The starting design was a 120-residue nanobody set against a bacterial 2'-5' RNA ligase, or possibly one domain of that enzyme. All structures and binding changes described here were predicted by computation, and none was observed in an experiment.

Target sequence: MNQKGRIHQYEVWAQLLLAEHCQKQIADFFVNDLGIHRDHVARRMHLTVYHARRPMPGLVPALENINVVVPAEETRFMVMAPGGENPRKGLDPSKRKVGIRLHKQCAAMPQVLKLRERLLAHETESVLGSRSPSSNKSNAFGARSFQPHLTLLYAGSGIGRDLTGPGKAFREAIDSLTFDRFLIEIAERNQT

Starting nanobody: EVQLVESGGGLVQAGGSLRLSCAASGFTLSRYLGTWYRQAPGKEREWVAAIFTTGITNYADSVKGRFTISRDNSKNTVYLQMNSLKPEDTAVYYCNVLSPRPGSPDDDYWGQGTQVTVSS

Predicted starting complex, target first:
């Protein structure tokens, strides 16, 4: 009998994907302006609006064209903590990831939240006897405090912890971020 | 040395059909989301069709009912059957594959593209 050595038999992600030309501009910025080796620049820059580790009956995978534009001035650089558990993780250069977060008041936030709401509404419809999506720990990503963000640099890039200068240079070099696709992915247990 | 190679493009009259192929080497295609994009002259690349690891398919509105994406995992290949072609389908068609797990390096591979030209 197969015992559960596998945690998270089902994973659901919903993500806005950054347009190819924006990804190229950002990669060129890191490589040319900051001297970062291209291998450390994220190849699929995305903003996760929903992540859950449970079945969601009736939900199907999807890929849709969208147009969500965020001015770079409405973003801020941040050190990304893996898993978000230990505030000291950003001190180790070999584990330091760098990303951006969208400002709470950014003009595109209603569009981002509307896309997230599609997943939350579906979750509510699939959970009998529950009126709150936050009553289920499997919708843990951003359930109580949603801060949309993107990882731009993988661990080991060599960038320092003080992101004030790099962040200002980024906003001067990049006009806006265009998200041109909305992706809903479902991964199931029998994936080999 | 991951590689995606598109083939099957060409010149066709409006109303005709073409079948595009995207052959993968250096990785196992069955673990990836298979997609087709197209880029017309002077326009941004746009998504056209997707086939998920589950076999579920999804299409842009402009091609629904005319295009069919499919996959043959034994040949490590994704296909796009294009029927009832229109001049506005003229574009370079690109194959793209995406890992279902985001955040990994090298989880997004692109082919070099194949030209499709639909004459009126």
């Amino acid at each position: 009998m197969n015992q559960k050595g596998r945690i998270h038999q089902y994973e659901v992600w919903a993500q806005l994907l950054l347009a190819e030309h924006c990804q190229k501009q950002i990669a060129d910025f890191f490589v040319n302006d900051l001297g970062i080796h291209r291998d450390h620049v994220a190849r699929r820059m995305h903003l996760t609006v929903y992540h859950a580790r449970r079945p969601m009956p009736g939900l199907v995978p999807a890929l849709e064209n969208i147009n969500v534009v965020v001015p770079a001035e409405e973003t801020r650089f941040m050190v990304m903590a893996p898993g978000g558990e230990n505030p000291r993780k950003g001190l180790d250069p070999s584990k330091r990831k760098v990303g951006i977060r969208l400002h709470k008041q950014c003009a595109a936030m209603p569009q981002v939240l509307k896309l997230r709401e599609r997943l939350l509404a579906h979750e509510t419809e699939s959970v009998l006897g529950s009126r709150s999506p936050s009553s289920n720990k499997s919708n843990a990503f951003g359930a109580r405090s949603f801060q949309p963000h993107l990882t731009l640099l993988y661990a080991g890039s060599g960038i320092g912890r003080d992101l004030t200068g790099p962040g200002k240079a980024f906003r001067e070099a990049i006009d806006s971020l265009t998200f041109d696709r909305f992706l809903i992915e479902i991964a199931e247990r029998n994936q080999t | 040395e991951v590689q995606l190679v598109e083939s099957g493009g060409g010149l066709v009259q409006a109303g005709g059909s073409l079948r595009l192929s995207c052959a993968a080497s250096g990785f196992t295609l069955s673990r990836y989301l298979g997609t087709w994009y197209r880029q017309a002259p002077g326009k941004e690349r746009e998504w056209v069709a997707a086939i998920f690891t589950t076999g579920i398919t999804n299409y842009a509105d402009s091609v629904k009912g005319r295009f069919t994406i499919s996959r043959d995992n034994s040949k490590n290949t994704v296909y796009l059957q294009m029927n009832s072609l229109k001049p506005e389908d003229t574009a370079v068609y690109y194959c793209n594959v995406l890992s279902p797990r985001p955040g990994s390096p090298d989880d997004d591979y692109w082919g070099q593209g194949t030209q499709v030209t639909v004459s009126s």

Residues are numbered sequentially along each chain, without an antibody numbering scheme. The nanobody met the target with both its loops and its framework. In CDR2, Phe52 lay against the target's Pro61, Ala62, Leu183 and Glu185, while CDR3 reached the target's Glu11, Trp13, Gln15, Arg43, Arg44 and Tyr154. From the framework, Trp47 covered target residues 63 to 65, Tyr37 hydrogen-bonded to the target's Arg181, and Arg45 formed a salt bridge with its Glu20.

Each candidate carried one edit to the nanobody and was compared with the incumbent, the best design up to that point.

## Candidate 1: Asp106Gly

Asp106Gly removed an acidic CDR3 side chain that only grazed the target's Arg43. The modelled interaction was essentially unchanged, and the starting design remained the incumbent. Glycine brushed the same arginine, suggesting that the carboxylate had contributed little in this pose.

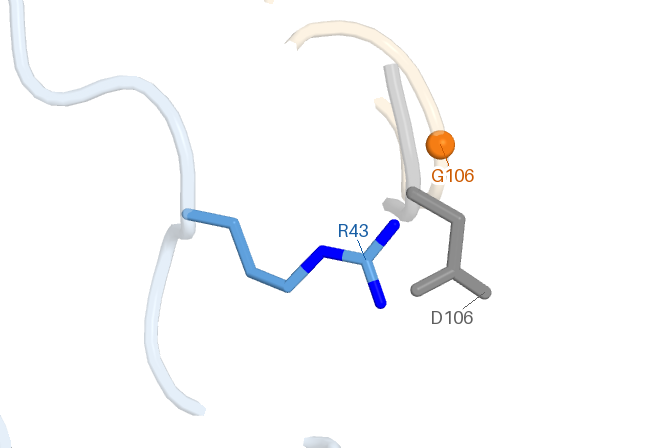
Asp106Gly beside the target's Arg43, with the old side chain in gray, the new residue in orange and the target's residues in blue. These views use one predicted model apiece and draw its polar contacts as dashes; some don't hold up in repeat predictions, and the text doesn't count them.

## Candidate 2: Arg101Trp

Arg101 in CDR3 formed a salt bridge with the target's Glu11 and rested on its Trp13. With Arg101Trp, the modelled interaction got weaker, and the edit was dropped. The indole touched the target's Glu11, Ala187 and Arg189 but kept neither original interaction. A flexible, charged side chain probably suited this partly polar patch better than a rigid ring.

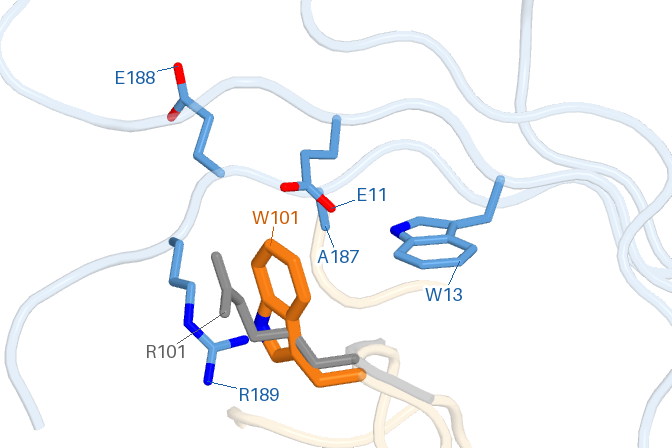
Arg101Trp among the target's Glu11, Trp13, Ala187, Glu188 and Arg189.

## Candidate 3: Leu98Tyr

Leu98Tyr replaced a CDR3 leucine that leaned on the target's Arg44. The modelled interaction got stronger, making this candidate the incumbent. Tyrosine kept that contact, reached the target's Leu183 and hydrogen-bonded to its Gln15. Elsewhere, the nanobody's Asn96 gained a hydrogen bond and its Asp108 a salt bridge, both with Arg44, although Trp47 and Pro102 each lost a packing contact. The benefit may have come from this resettling of the loop as much as from the ring itself.

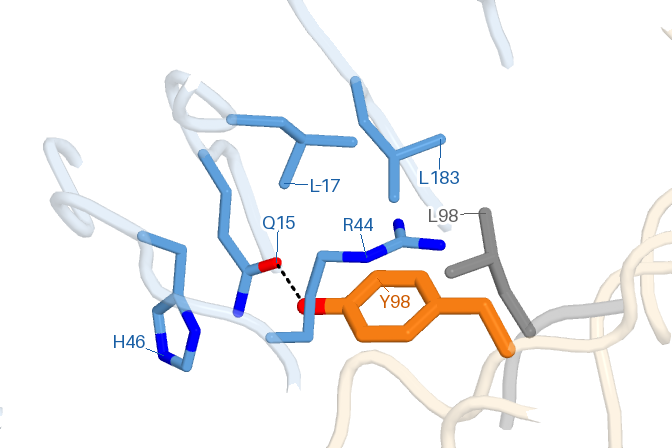
Leu98Tyr with the target's Gln15, Leu17, Arg44, His46 and Leu183.

## Candidate 4: Phe52Trp

Phe52Trp enlarged the CDR2 ring that sat against the target's Pro61, Ala62, Leu183 and Glu185. The modelled interaction became far weaker, and the incumbent stood. No reliable binding pose emerged, so new contacts could not be assigned. Plausibly the site fitted a phenyl ring closely and had no room for an indole.

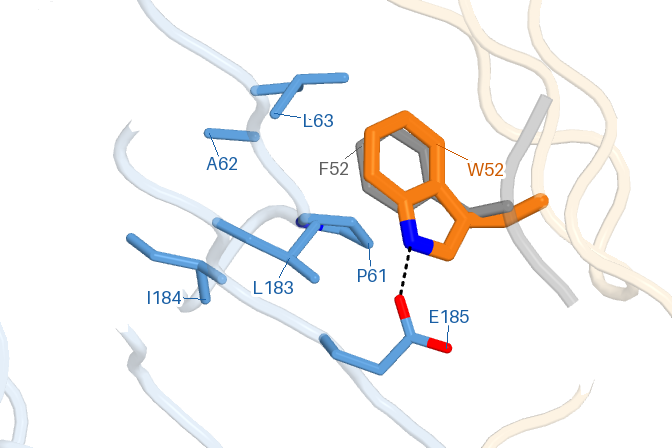
Phe52Trp near the target's Pro61, Ala62, Leu63, Leu183, Ile184 and Glu185.

## Candidate 5: Leu33Trp

In CDR1, Leu33 made a hydrophobic contact with the target's Leu183. Leu33Trp left the modelled interaction much weaker and was discarded. The complex could not be placed with confidence. Since the nanobody's Phe52 also touched that target leucine, the larger side chain may have disrupted a closely fitted cluster.

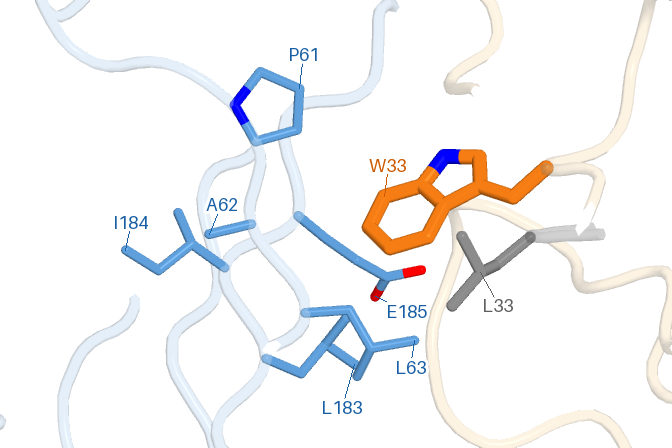
Leu33Trp near the target's Pro61, Ala62, Leu63, Leu183, Ile184 and Glu185.

## Candidate 6: Phe52Pro

Phe52Pro put proline in place of the ring covering the target's Pro61, Ala62, Leu183 and Glu185. The modelled interaction weakened sharply, so the incumbent was kept. This candidate also lacked a dependable pose. Proline offers much less surface and restricts the backbone, and either property could have spoiled the fit of CDR2.

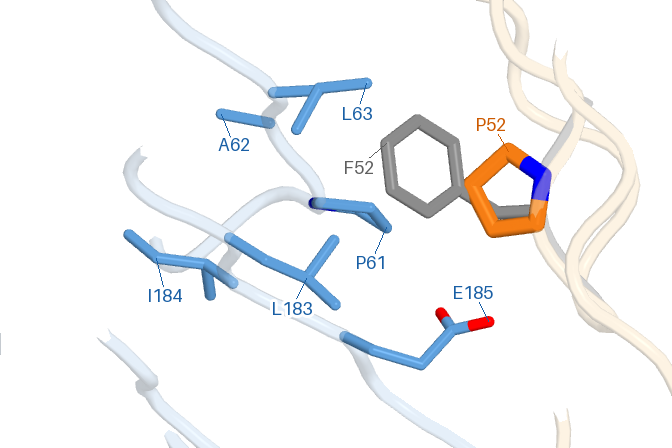
Phe52Pro, with the variant laid onto the earlier design's pose, beside target residues 61 to 63 and 183 to 185.

## Candidate 7: Ser104Arg

Ser104Arg changed a CDR3 residue that had no lasting contact with the target. The modelled interaction strengthened, and this candidate became the incumbent, with Tyr98 retained. The arginine found no stable partner either. Elsewhere, the nanobody's Arg101 was no longer close to the like-charged Arg189 of the target, and its Tyr37 stopped packing against the target's Arg181. An indirect effect on the loop was possible, but the contacts did not clearly explain the gain.

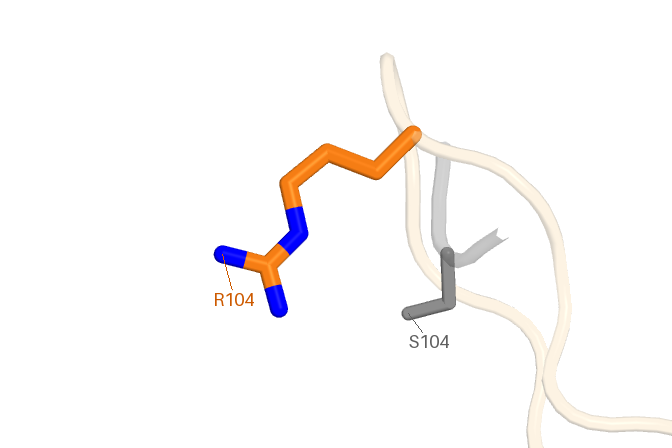
Ser104Arg, with no target residue close enough to be drawn.

## Candidate 8: Ile56Thr

Ile56 in CDR2 lay against the target's Val60 and Pro61. After Ile56Thr, the modelled interaction held about level, and the edit was not carried forward. The smaller, more polar threonine kept only the Pro61 contact, which suggested that touching Val60 was worth little.

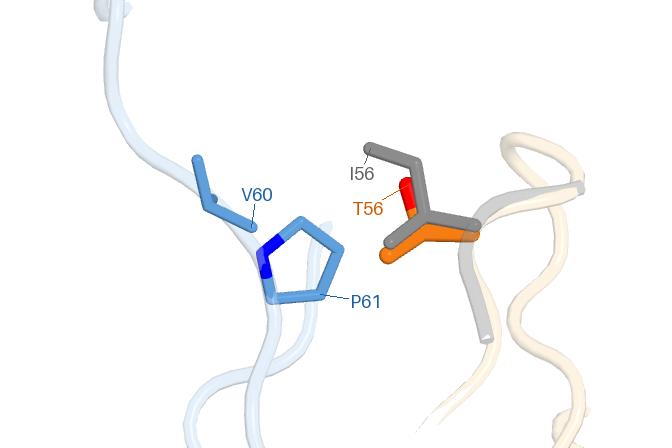
Ile56Thr beside the target's Val60 and Pro61.

## Candidate 9: Tyr98Gly

Tyr98Gly removed the side chain that hydrogen-bonded to the target's Gln15 and touched its Arg44 and Leu183. The modelled interaction got stronger, and the candidate took over as incumbent, still carrying Arg104.

Glycine scarcely reached Arg44, but its neighbours found new partners. The nanobody's Ser99 hydrogen-bonded to the target's Glu185, while Pro100 traded packing against the target's Trp13 for a backbone hydrogen bond to it and settled against Arg44. The nanobody's Pro105 lost contact with the target's Tyr154. Extra room or backbone freedom probably let the loop seat differently. As both tyrosine and glycine improved on leucine, the loop's arrangement seemed to matter more than side-chain size here.

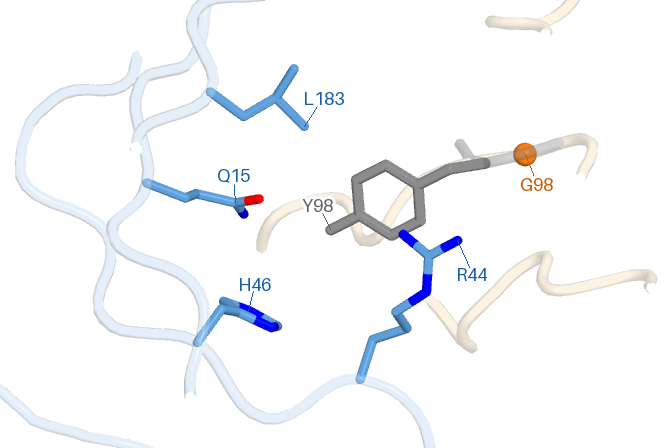
Tyr98Gly with the target's Gln15, Arg44, His46 and Leu183.

## Candidate 10: Phe52Ile

Phe52, now touching the target's Pro61, Ala62 and Leu183, was the site of Phe52Ile. A weaker modelled interaction resulted, and the incumbent stayed. Isoleucine retained Pro61 and Leu183 and exchanged Ala62 for Leu63. Despite some new contacts elsewhere, the nanobody's Leu33 lost the target's Leu183, its Trp47 lost Leu63, and its Glu44 lost a hydrogen bond to His21. Hydrophobicity alone was apparently not enough, and the flat phenyl shape may have kept the surrounding contacts aligned.

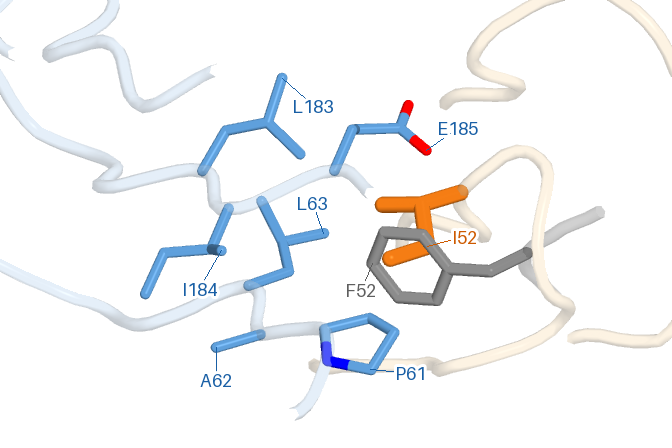
Phe52Ile among the target's Pro61, Ala62, Leu63, Leu183, Ile184 and Glu185.

## Candidate 11: Ile56Val

Ile56Val trimmed one carbon from the side chain resting on the target's Val60 and Pro61. It made no appreciable difference to the modelled interaction, and isoleucine was kept. Valine preserved both contacts, and the nanobody's Phe52 additionally reached the target's Leu63. As with threonine, a smaller branched residue appeared sufficient.

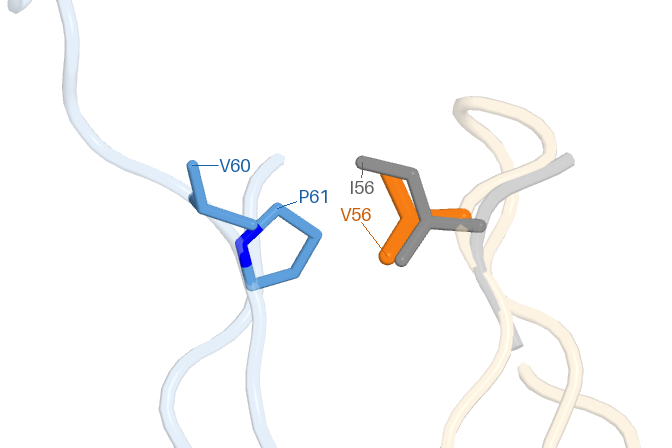
Ile56Val beside the target's Val60 and Pro61.

## Candidate 12: Leu33Pro

Leu33Pro altered the CDR1 residue that by now touched both Leu183 and Glu185 of the target. The modelled interaction got far weaker, and the edit was set aside. No trustworthy pose was obtained. Proline may have fallen short of the target or distorted the nanobody's backbone. Together with the tryptophan result, this pointed to a need for something close to leucine's size and shape.

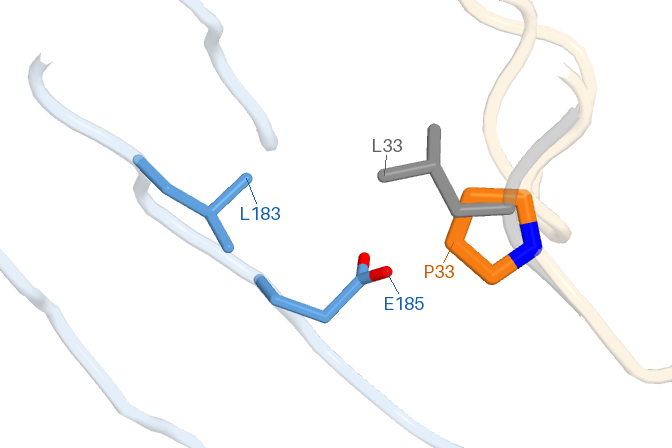
Leu33Pro next to the target's Leu183 and Glu185.

## Candidate 13: Thr53Pro

Thr53 in CDR2 hydrogen-bonded to the backbone of the target's Ile186. With Thr53Pro, the modelled interaction stayed much the same, as did the incumbent. Proline made no persistent target contact, while the nanobody's Trp47 regained packing against the target's Asn65. Either the lost hydrogen bond was of modest value, or the added packing offset it.

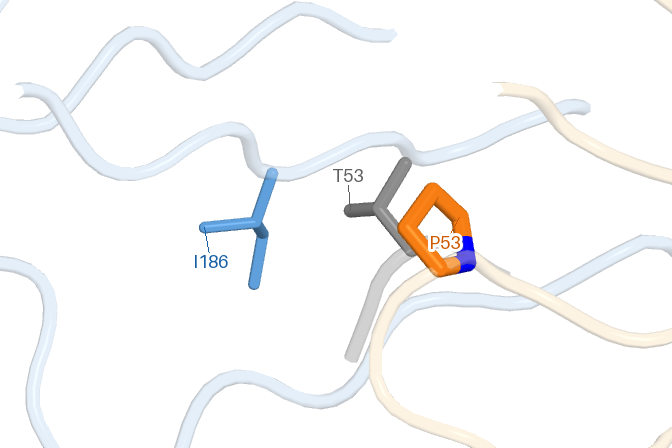
Thr53Pro near the target's Ile186.

## Candidate 14: Arg101Tyr

Arg101Tyr replaced an arginine that still rested on the target's Trp13 but no longer bridged to its Glu11. The modelled interaction grew much weaker, and arginine was retained. Tyrosine touched the target's Trp13, Glu185 and Ala187, and the nanobody's Tyr37, Trp47 and Ala50 gained packing. However, its Glu44 and Arg45 lost packing against the target's His21 and Glu20, and Thr53 lost its hydrogen bond. The ring may have shifted the whole nanobody. With no salt bridge at stake, arginine's advantage over both aromatics probably involved flexibility or longer-range charge attraction.

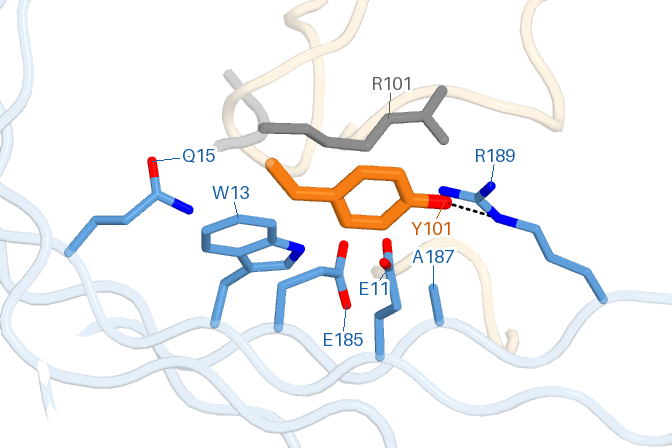
Arg101Tyr among the target's Glu11, Trp13, Gln15, Glu185, Ala187 and Arg189.

## Candidate 15: Arg104Phe

Arg104Phe exchanged a CDR3 arginine that had no regular target partner for an aromatic residue. The modelled interaction turned far weaker, leaving the incumbent in place. Phenylalanine likewise made no lasting contact. The nanobody's Tyr37, Ser99 and Pro100 gained interactions, but its Glu44 lost the target's His21 and its Arg45 stopped packing against Glu20. These distant changes did not readily explain so large an effect, though a charged residue may have suited this loop position better than a hydrophobic one.

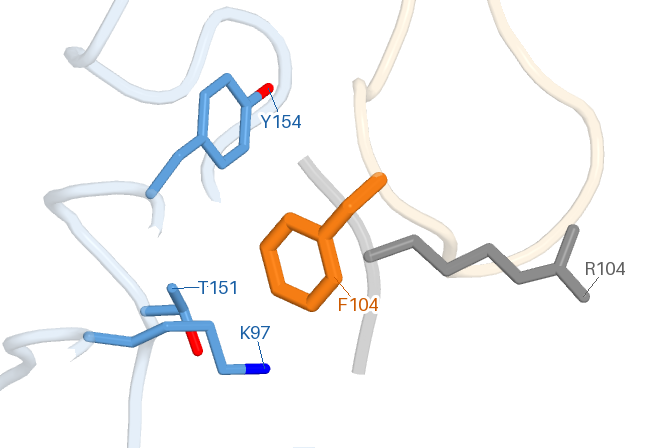
Arg104Phe, with the old binder laid onto the new pose, shown with the target's Lys97, Thr151 and Tyr154.

## Candidate 16: Asn96Arg

Asn96, at the base of CDR3, hydrogen-bonded to the target's Arg44. Asn96Arg left the modelled interaction about where it was and was not adopted. The arginine formed a salt bridge with the target's Glu20 but sat near its positively charged Arg44 and Arg181. Meanwhile, the nanobody's Arg45 lost its own bridge to Glu20, and Asp106 lost a hydrogen bond to the backbone of the target's Arg44. One salt bridge seemed simply to have replaced another.

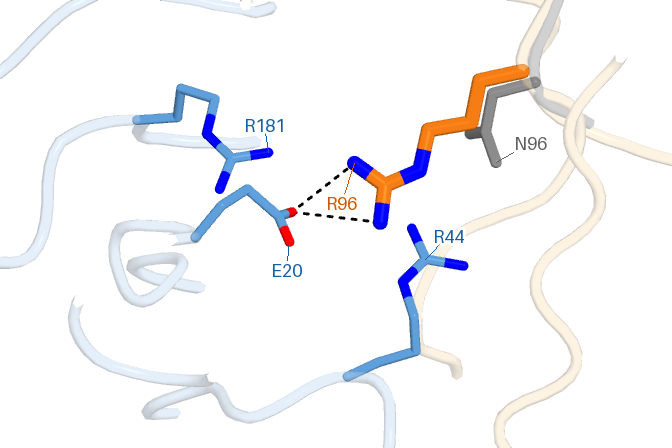
Asn96Arg with the target's Glu20, Arg44 and Arg181.

## The final design and its site

The best design overall was candidate 9, which differed from the start by Leu98Gly and Ser104Arg. Its modelled interaction was far stronger than the starting one, and its interface was predicted with confidence.

Final nanobody: EVQLVESGGGLVQAGGSLRLSCAASGFTLSRYLGTWYRQAPGKEREWVAAIFTTGITNYADSVKGRFTISRDNSKNTVYLQMNSLKPEDTAVYYCNVGSPRPGRPDDDYWGQGTQVTVSS

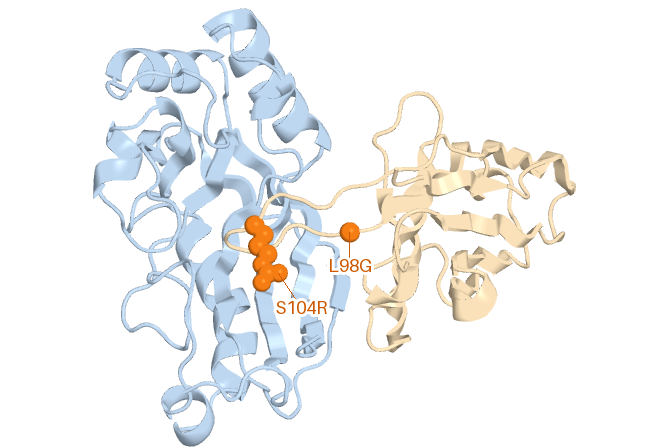
The whole final complex, with the target in pale blue, the binder in pale orange and the side chains that differ from the start as orange spheres.

The predictions favored a closely fitted hydrophobic centre, with the nanobody's Leu33 and Phe52 on the target's Leu183 and Phe52 extending to Pro61 and Ala62. In CDR3 they favored glycine at 98, with Ser99 bonding to the target's Glu185, Pro100 nestled among its Gln15, Leu17, Arg44 and His46, and Arg101 and Pro102 against its Trp13. Arginine was also preferred at 104, despite lacking a direct partner.

Polar contacts surrounded this centre. The nanobody's Asn96, Asp106 and Asp108 engaged the target's Arg44, while framework residues Tyr37, Glu44, Arg45 and Trp47 bonded to its Arg181, His21, Glu20 and Asn65, respectively. The framework pairings were never edited directly, so their individual worth remained uncertain. Nanobody positions 53, 56, 96 and 106 tolerated the substitutions tried, without benefit.

For this target, the predictions favored keeping leucine at 33 and phenylalanine at 52 and leaving CDR3 room to settle, while avoiding tryptophan or proline at 33 and 52, isoleucine at 52, and aromatic replacements for the arginines at 101 and 104.